User: The target is an Escherichia tail fiber assembly protein: MMKYLYVNNLAYPYELQSLYVEKGEWPEEKGVDIDEVIFREYFYDTPPEGKYRCVGEDGLPAWADIPPPTREEQIASAETKKQQLINQANEYINSKQWPGKAAIGRL

The starting nanobody, numbered sequentially along its chain: DVQLVESGGGVVQPGGSLRLSCVASGYTSSIYEMGWYRQAPGKEREKVAHIFNRFLTLYADSAKGRFTISRDESKNTVYLQMNSLRPEDTAAYYCRATVTFRGLDYWGQGTLVTVSS

A model of the two together, with the target as the first chain:
């Protein structure tokens, strides 16, 4: 049973087509129809390791290899992880040592 | 390159509500999927909610009926409305975006949500 229009690497459920049309957002491109099994594999389930969803030569979803990250991307990723750890540590310290905002507001 | 900044976390009592925001900047025209993940201390990071387009959203079972993901008209900001919060919702919440040309995931720095009396 075909439940989705797949076009430009996006899925549009036919069940909600009237809502998309009302907003002018139903795609006008040809696309291909996909069933719930294909939708689950490519949109709901976790991609296979090292893969991302792309448009295949037949217009259906396909898996492509994620290219190795560049050095700039590796550095940016490491900085984001570092900042996440700093934020978590600061929240822990503040929760142990700082009275709540409500205490300040009573002054 | 895409930068994601989360906000809206805090401390709330059980049954309370919070609204998280994630603002995307940089090369945002390449973003085609956004979502929210969370990680509690000592647990694996888990999917919470995902938005593909205006009406196509997916939720983890733990979030269904309590959380709502939405995107603003500009597509640069994604929200997570969290209602009926429980202590087990306590976690760092992360925004994720996936871009079209490399399949790379971009992650925000996180915002902490604590649900406690």
């Amino acid at each position: 049973m075909m439940k989705y229009l797949y076009v430009n690497n996006l899925a549009y459920p036919y069940e909600l087509q009237s809502l998309y049309v009302e907003k002018g957002e139903w795609p006008e491109e040809k696309g291909v129809d996909i069933d719930e099994v294909i939708f689950r594999e490519y949109f709901y389930d976790t991609p296979p390791e090292g893969k991302y969803r792309c448009v295949g030569e037949d217009g259906l979803p396909a898996w492509a290899d994620i290219p190795p990250p560049t050095r700039e991307e590796q550095i940016a990723s490491a900085e984001t992880k570092k900042q996440q750890l700093i934020n978590q540590a600061n929240e822990y310290i503040n929760s142990k040592q700082w009275p709540g905002k409500a205490a300040i507001g009573r002054l | 390159d895409v930068q994601l900044v989360e906000s809206g976390g805090g401390v709330v009592q059980p049954g309370g509500s919070l609204r998280l925001s994630c603002v995307a900047s940089g090369y945002t025209s390449s973003i085609y999927e956004m979502g929210w993940y969370r990680q509690a201390p000592g647990k694996e990071r888990e999917k919470v909610a995902h938005i593909f387009n205006r009406f196509l959203t997916l939720y983890a079972d733990s979030a269904k009926g309590r959380f709502t993901i939405s995107r603003d008209e500009s597509k640069n900001t994604v929200y997570l409305q969290m209602n009926s919060l429980r202590p087990e919702d306590t976690a760092a919440y992360y925004c994720r975006a996936t871009v079209t040309f490399r399949g790379l995931d971009y992650w925000g720095q996180g915002t902490l949500v604590t649900v406690s009396s």

Model: All structures and binding outcomes here are computed predictions rather than measurements.

User: What does L56Q in the binder's CDR2 do?

Model: It is predicted to diminish binding sharply. L56 rests against the target's A11, P13 and F39, and with glutamine the model finds no reliable pose. A polar amide probably suits this greasy patch poorly.

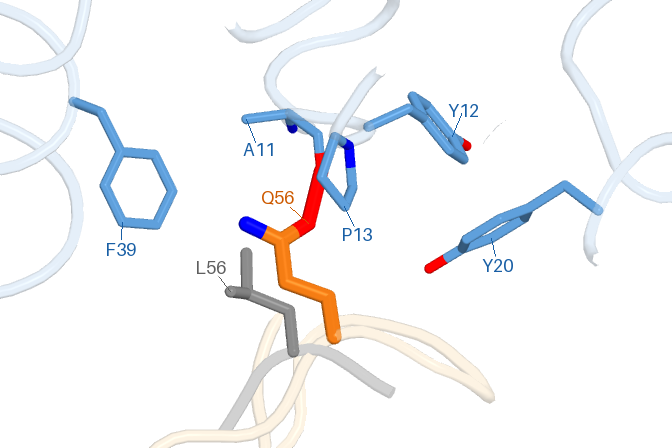
L56Q near target A11, P13 and F39, with the old side chain gray, the new one orange and target residues blue. These views use one predicted model apiece and draw its polar contacts as dashes; only those that persist from model to model count as bonds in the text.

User: And Y32L/F55V?

Model: The pair is expected to hurt badly. Y32 in CDR1 contacts target L10, while F55 in CDR2 lies against target L19, Y20 and K23. No convincing complex forms, perhaps because smaller side chains cannot cover those surfaces, though either replacement could be responsible.

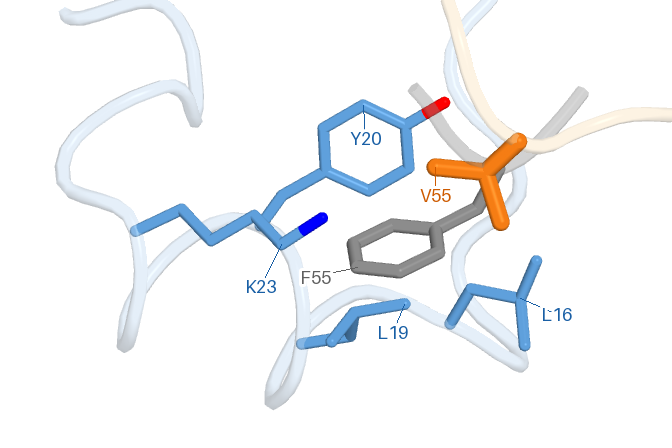
F55V beside target L19, Y20 and K23.

User: What about E33L/N53L?

Model: This is predicted to be harmless, with no gain. Position 33 in CDR1 loses its salt bridge to target R53. In CDR2, L53 trades asparagine's hydrogen bonds to target A11 and Y20 for packing on Y12 and Y20. The pose shifts and binder Y32 takes up a bond to the A11 backbone, so losses and gains may cancel.

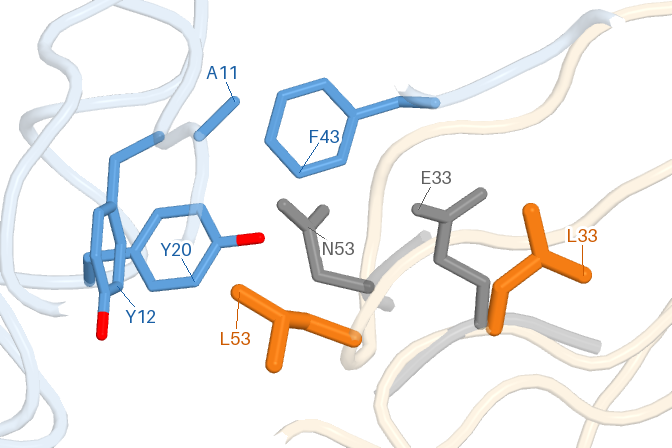
E33L/N53L near target Y12, Y20 and F43, with the old binder laid onto the new pose.

User: How does G103I in CDR3 fare?

Model: Expected affinity stays about level, and the parent is kept. Isoleucine packs against target Y52 and I66, which glycine only grazes, and reaches P67. But the binder moves, losing hydrogen bonds to target Y20 and P68, which may offset the added packing.

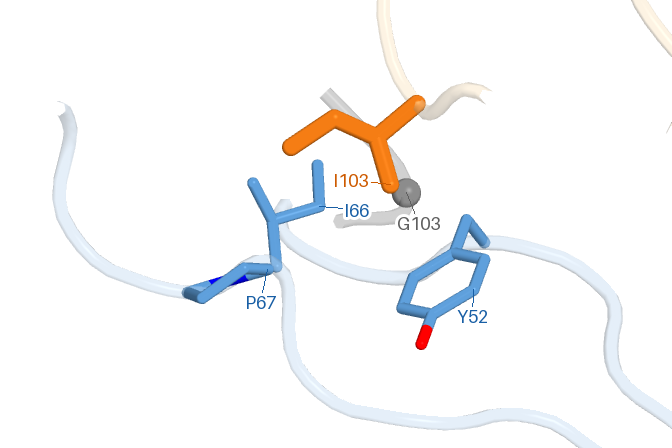
G103I beside target Y52, I66 and P67.

User: What happens with Y32Q/L58D?

Model: The design is far less likely to bind, by the model, which cannot place it confidently. L58 in CDR2 sits against target F39 and Y44, where burying a charge would be costly. Y32's ring also leaves target L10, so the blame cannot be divided.

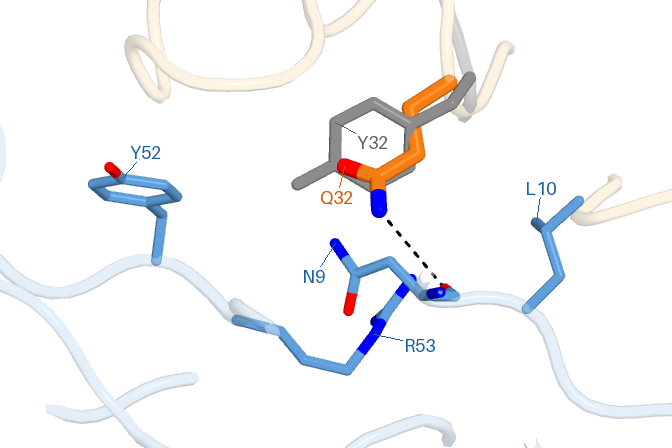
Y32Q near target L10 and R53.

User: And N53L/D105A?

Model: Predicted binding hardly changes, so the starting design remains the parent. L53 again swaps side-chain hydrogen bonds for packing on target Y12 and Y20. Position 105 in CDR3 makes no lasting contact either way. In the shifted pose, binder H50 gains target Y44, while binder R102 loses its salt bridge to E73.

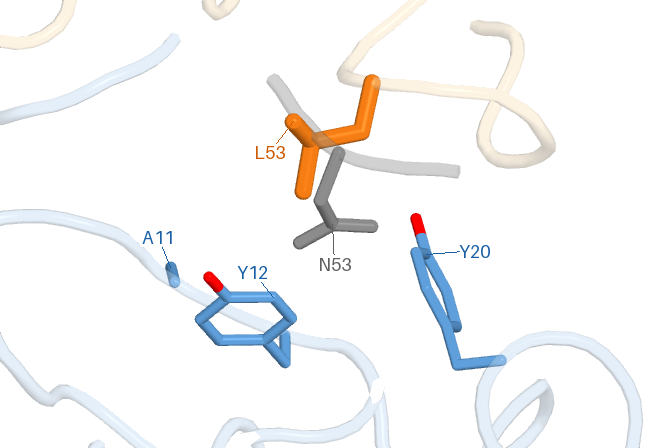
N53L among target A11, Y12 and Y20.

User: What about N53L/F55Y?

Model: This is expected to enhance affinity, and it becomes the parent. L53 packs on target Y12 and Y20, and its backbone hydrogen-bonds to Y20. Y55 keeps a ring against target L19 and Y20 and adds a hydrogen bond to E25. Since N53L is neutral in its earlier pairings, the new hydroxyl plausibly matters, though F55Y is not tested alone.

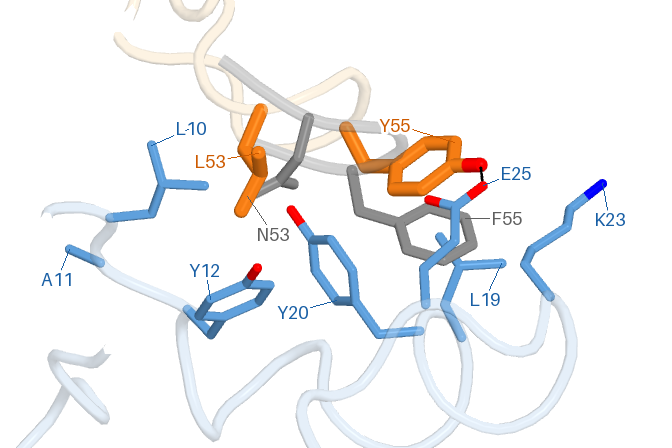
N53L/F55Y near target Y12, L19, Y20 and E25.

User: What does Y55G do?

Model: A large loss of affinity is predicted, and no dependable pose remains. Glycine removes both the packing on target L19 and Y20 and the bond to E25, suggesting that this ring is an anchor.

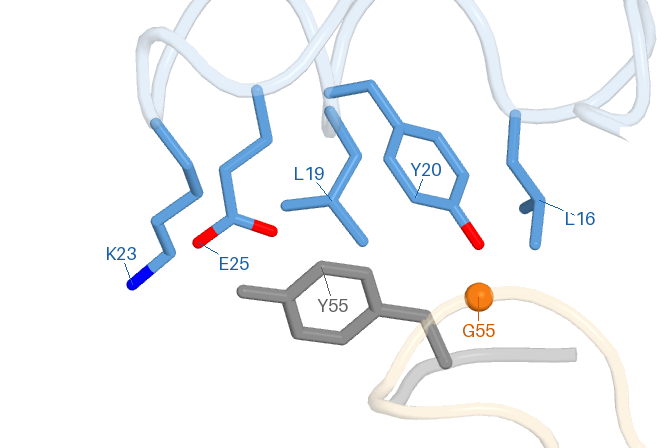
Y55G near target L19, Y20 and E25, with the variant laid onto the parent's pose.

User: And L53I?

Model: It is predicted to be harmful. Isoleucine keeps leucine's contacts with target Y12 and Y20 and even adds L10, so the contacts do not explain the drop. Branching nearer the backbone may suit the loop less well.

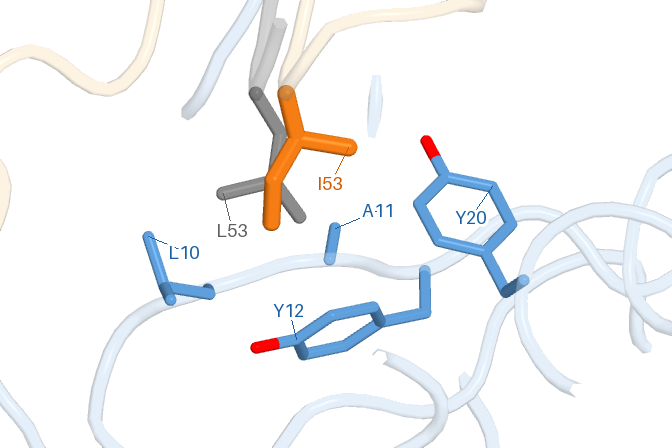
L53I among target L10, Y12 and Y20.

User: How about Y32F/L58W?

Model: Together they are expected to hurt greatly, leaving no credible pose. In the parent, Y32 contacts target L10 and F43, and L58 contacts Y44. Tryptophan may be too bulky there, or the lost hydroxyl at 32 may matter.

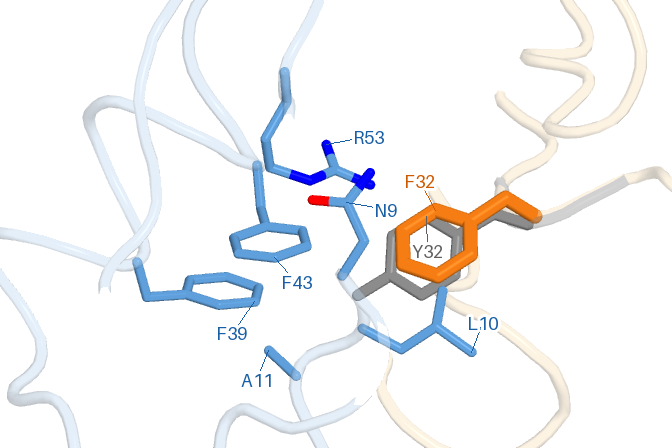
Y32F near target L10 and F43, with the variant laid onto the parent's pose.

User: What comes of L53K/L56F?

Model: By the model, binding becomes much less likely, and the placement is uncertain. Lysine brings a charge where L53 meets target Y12 and Y20. Phenylalanine may crowd the space L56 fills against target P13, L16 and F39. Either could be disruptive.

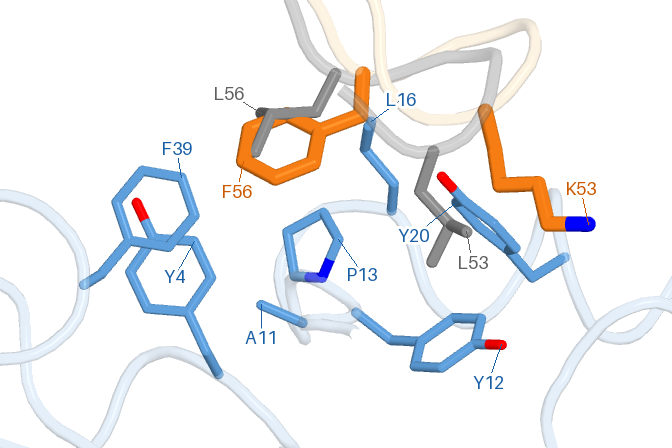
L53K/L56F near target Y12, P13, L16, Y20 and F39.

User: And Y32I/F52I?

Model: These are predicted to diminish binding steeply, and the model settles on no pose. Binder F52 in CDR2 nestles against target F39, F43 and Y44, while Y32 meets L10 and F43. Isoleucines are hydrophobic too, but probably cannot reproduce the broad faces of these two rings.

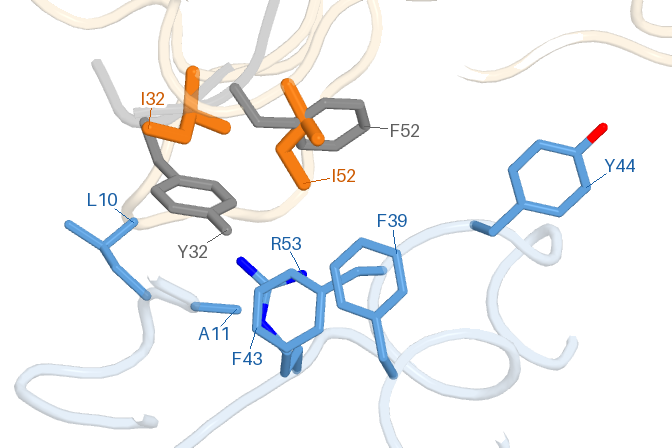
Y32I/F52I near target L10, F39, F43 and Y44.

User: What about Y32D/G103L?

Model: The pair is expected to reduce affinity, although the complex still forms in a shifted pose. D32 only brushes target L10 and loses F43. L103 packs on target Y52, which glycine scarcely reaches, but that apparently does not make up for the missing ring.

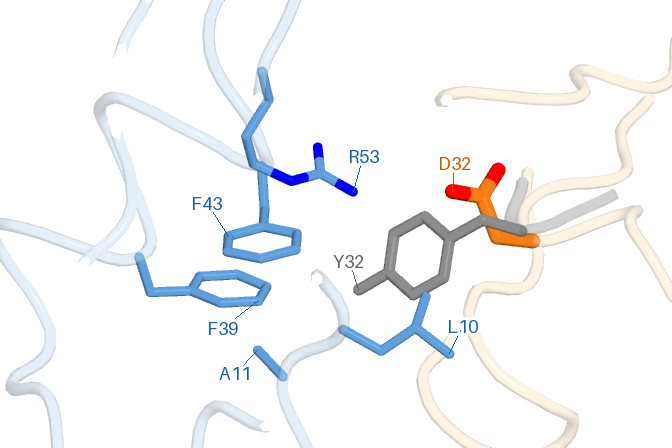
Y32D near target L10 and F43.

User: What does T98S in CDR3 do?

Model: It is predicted to be helpful and is carried into the parent. Neither threonine nor serine touches the target steadily, so contacts offer no explanation. An effect on loop shape is possible.

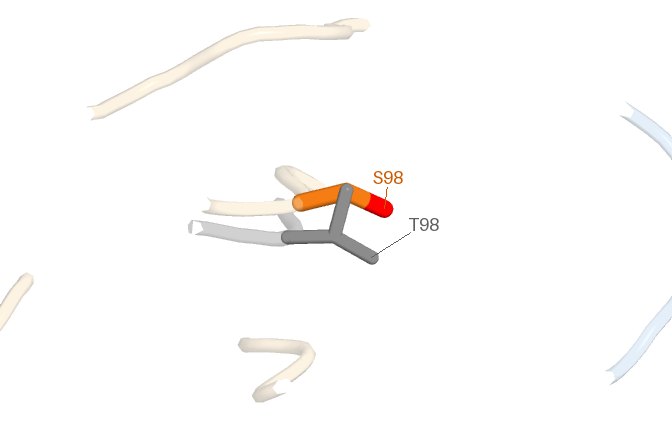
T98S, with no target residue close enough to be drawn.

User: And E33L/F52Y?

Model: This is predicted to boost binding greatly, making it the new parent. Binder Y52 packs on target A11, F39 and F43 and hydrogen-bonds to the A11 backbone, which phenylalanine's ring cannot do. Position 33 only skims the target before and after, while framework K47 gains a salt bridge to target D45. The new hydroxyl is an appealing explanation, but neither replacement is isolated.

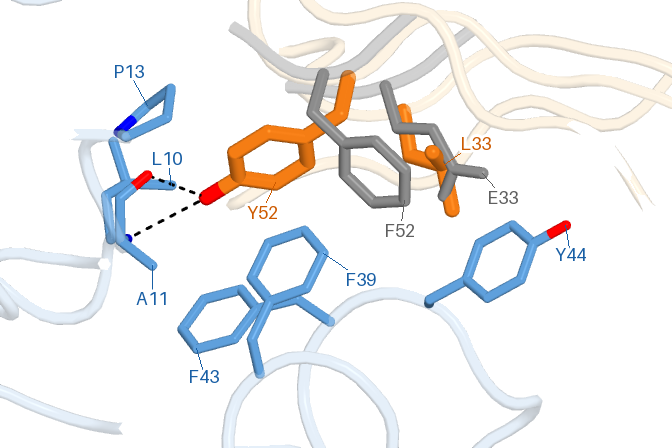
E33L/F52Y near target A11, F39, F43 and Y44.

User: How does R54F/R96Q fare?

Model: It is expected to hurt, so the parent stands. R54 in CDR2 forms a salt bridge with target E25, which phenylalanine hardly touches. Q96 in CDR3 loses arginine's faint contact with target T46. Binder K75 picks up E25, but the K47 bridge to target D45 disappears. The lost charge pairs may account for the decline.

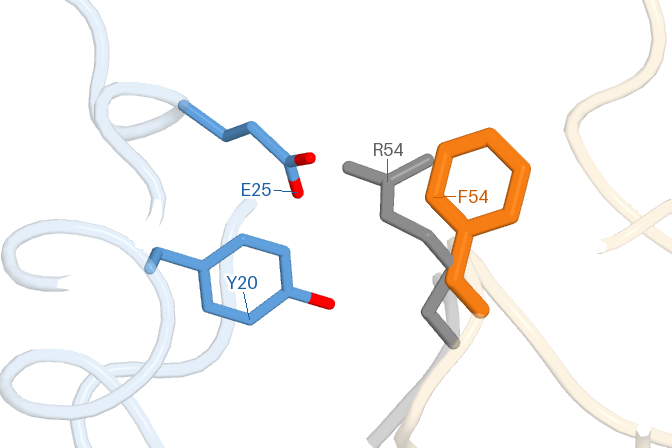
R54F near target Y20 and E25.

User: Which design is best overall?

Model: The one carrying E33L/F52Y/N53L/F55Y/T98S, which has a confidently modelled interface and is far more likely to bind than the start, by the model: DVQLVESGGGVVQPGGSLRLSCVASGYTSSIYLMGWYRQAPGKEREKVAHIYLRYLTLYADSAKGRFTISRDESKNTVYLQMNSLRPEDTAAYYCRASVTFRGLDYWGQGTLVTVSS

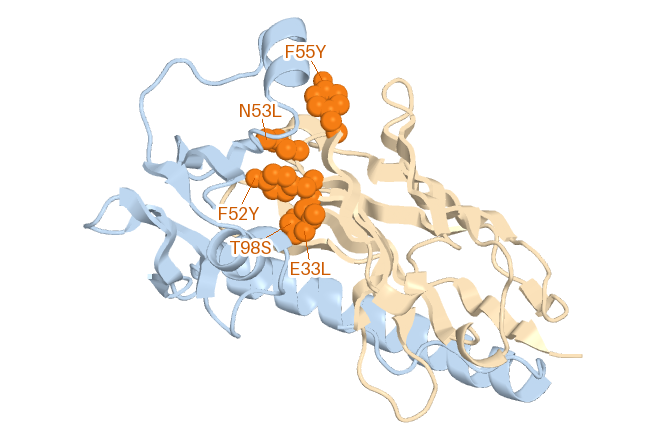
The whole final complex, with the target pale blue, the binder pale orange and side chains that differ from the start as orange spheres.

User: What does this target want from a binder?

Model: The predictions favor a hydrophobic CDR2 with well-placed hydroxyls. Tyrosines at binder positions 52 and 55 both pack and hydrogen-bond: the first lies on target F39 and F43 and reaches the A11 backbone, and the second covers target L19 and Y20 and reaches E25. Leucine suits 53 against target Y12 and Y20, 56 against P13 and L16, and 58 against F39 and Y44.

Around this core, the best design keeps Y32 on target L10, and its K47, R54 and R102 pair with target D45, E25 and E73. Serine is favored at 98 for unclear reasons, while extra bulk at 103 shows no net benefit.

The predictions disfavor glycine at 55, glutamine at 56 and isoleucine at 53. On the less certain evidence of paired replacements, they also argue against removing the rings at 32 and 52, giving up R54, or putting charges or large aromatics in place of the CDR2 leucines.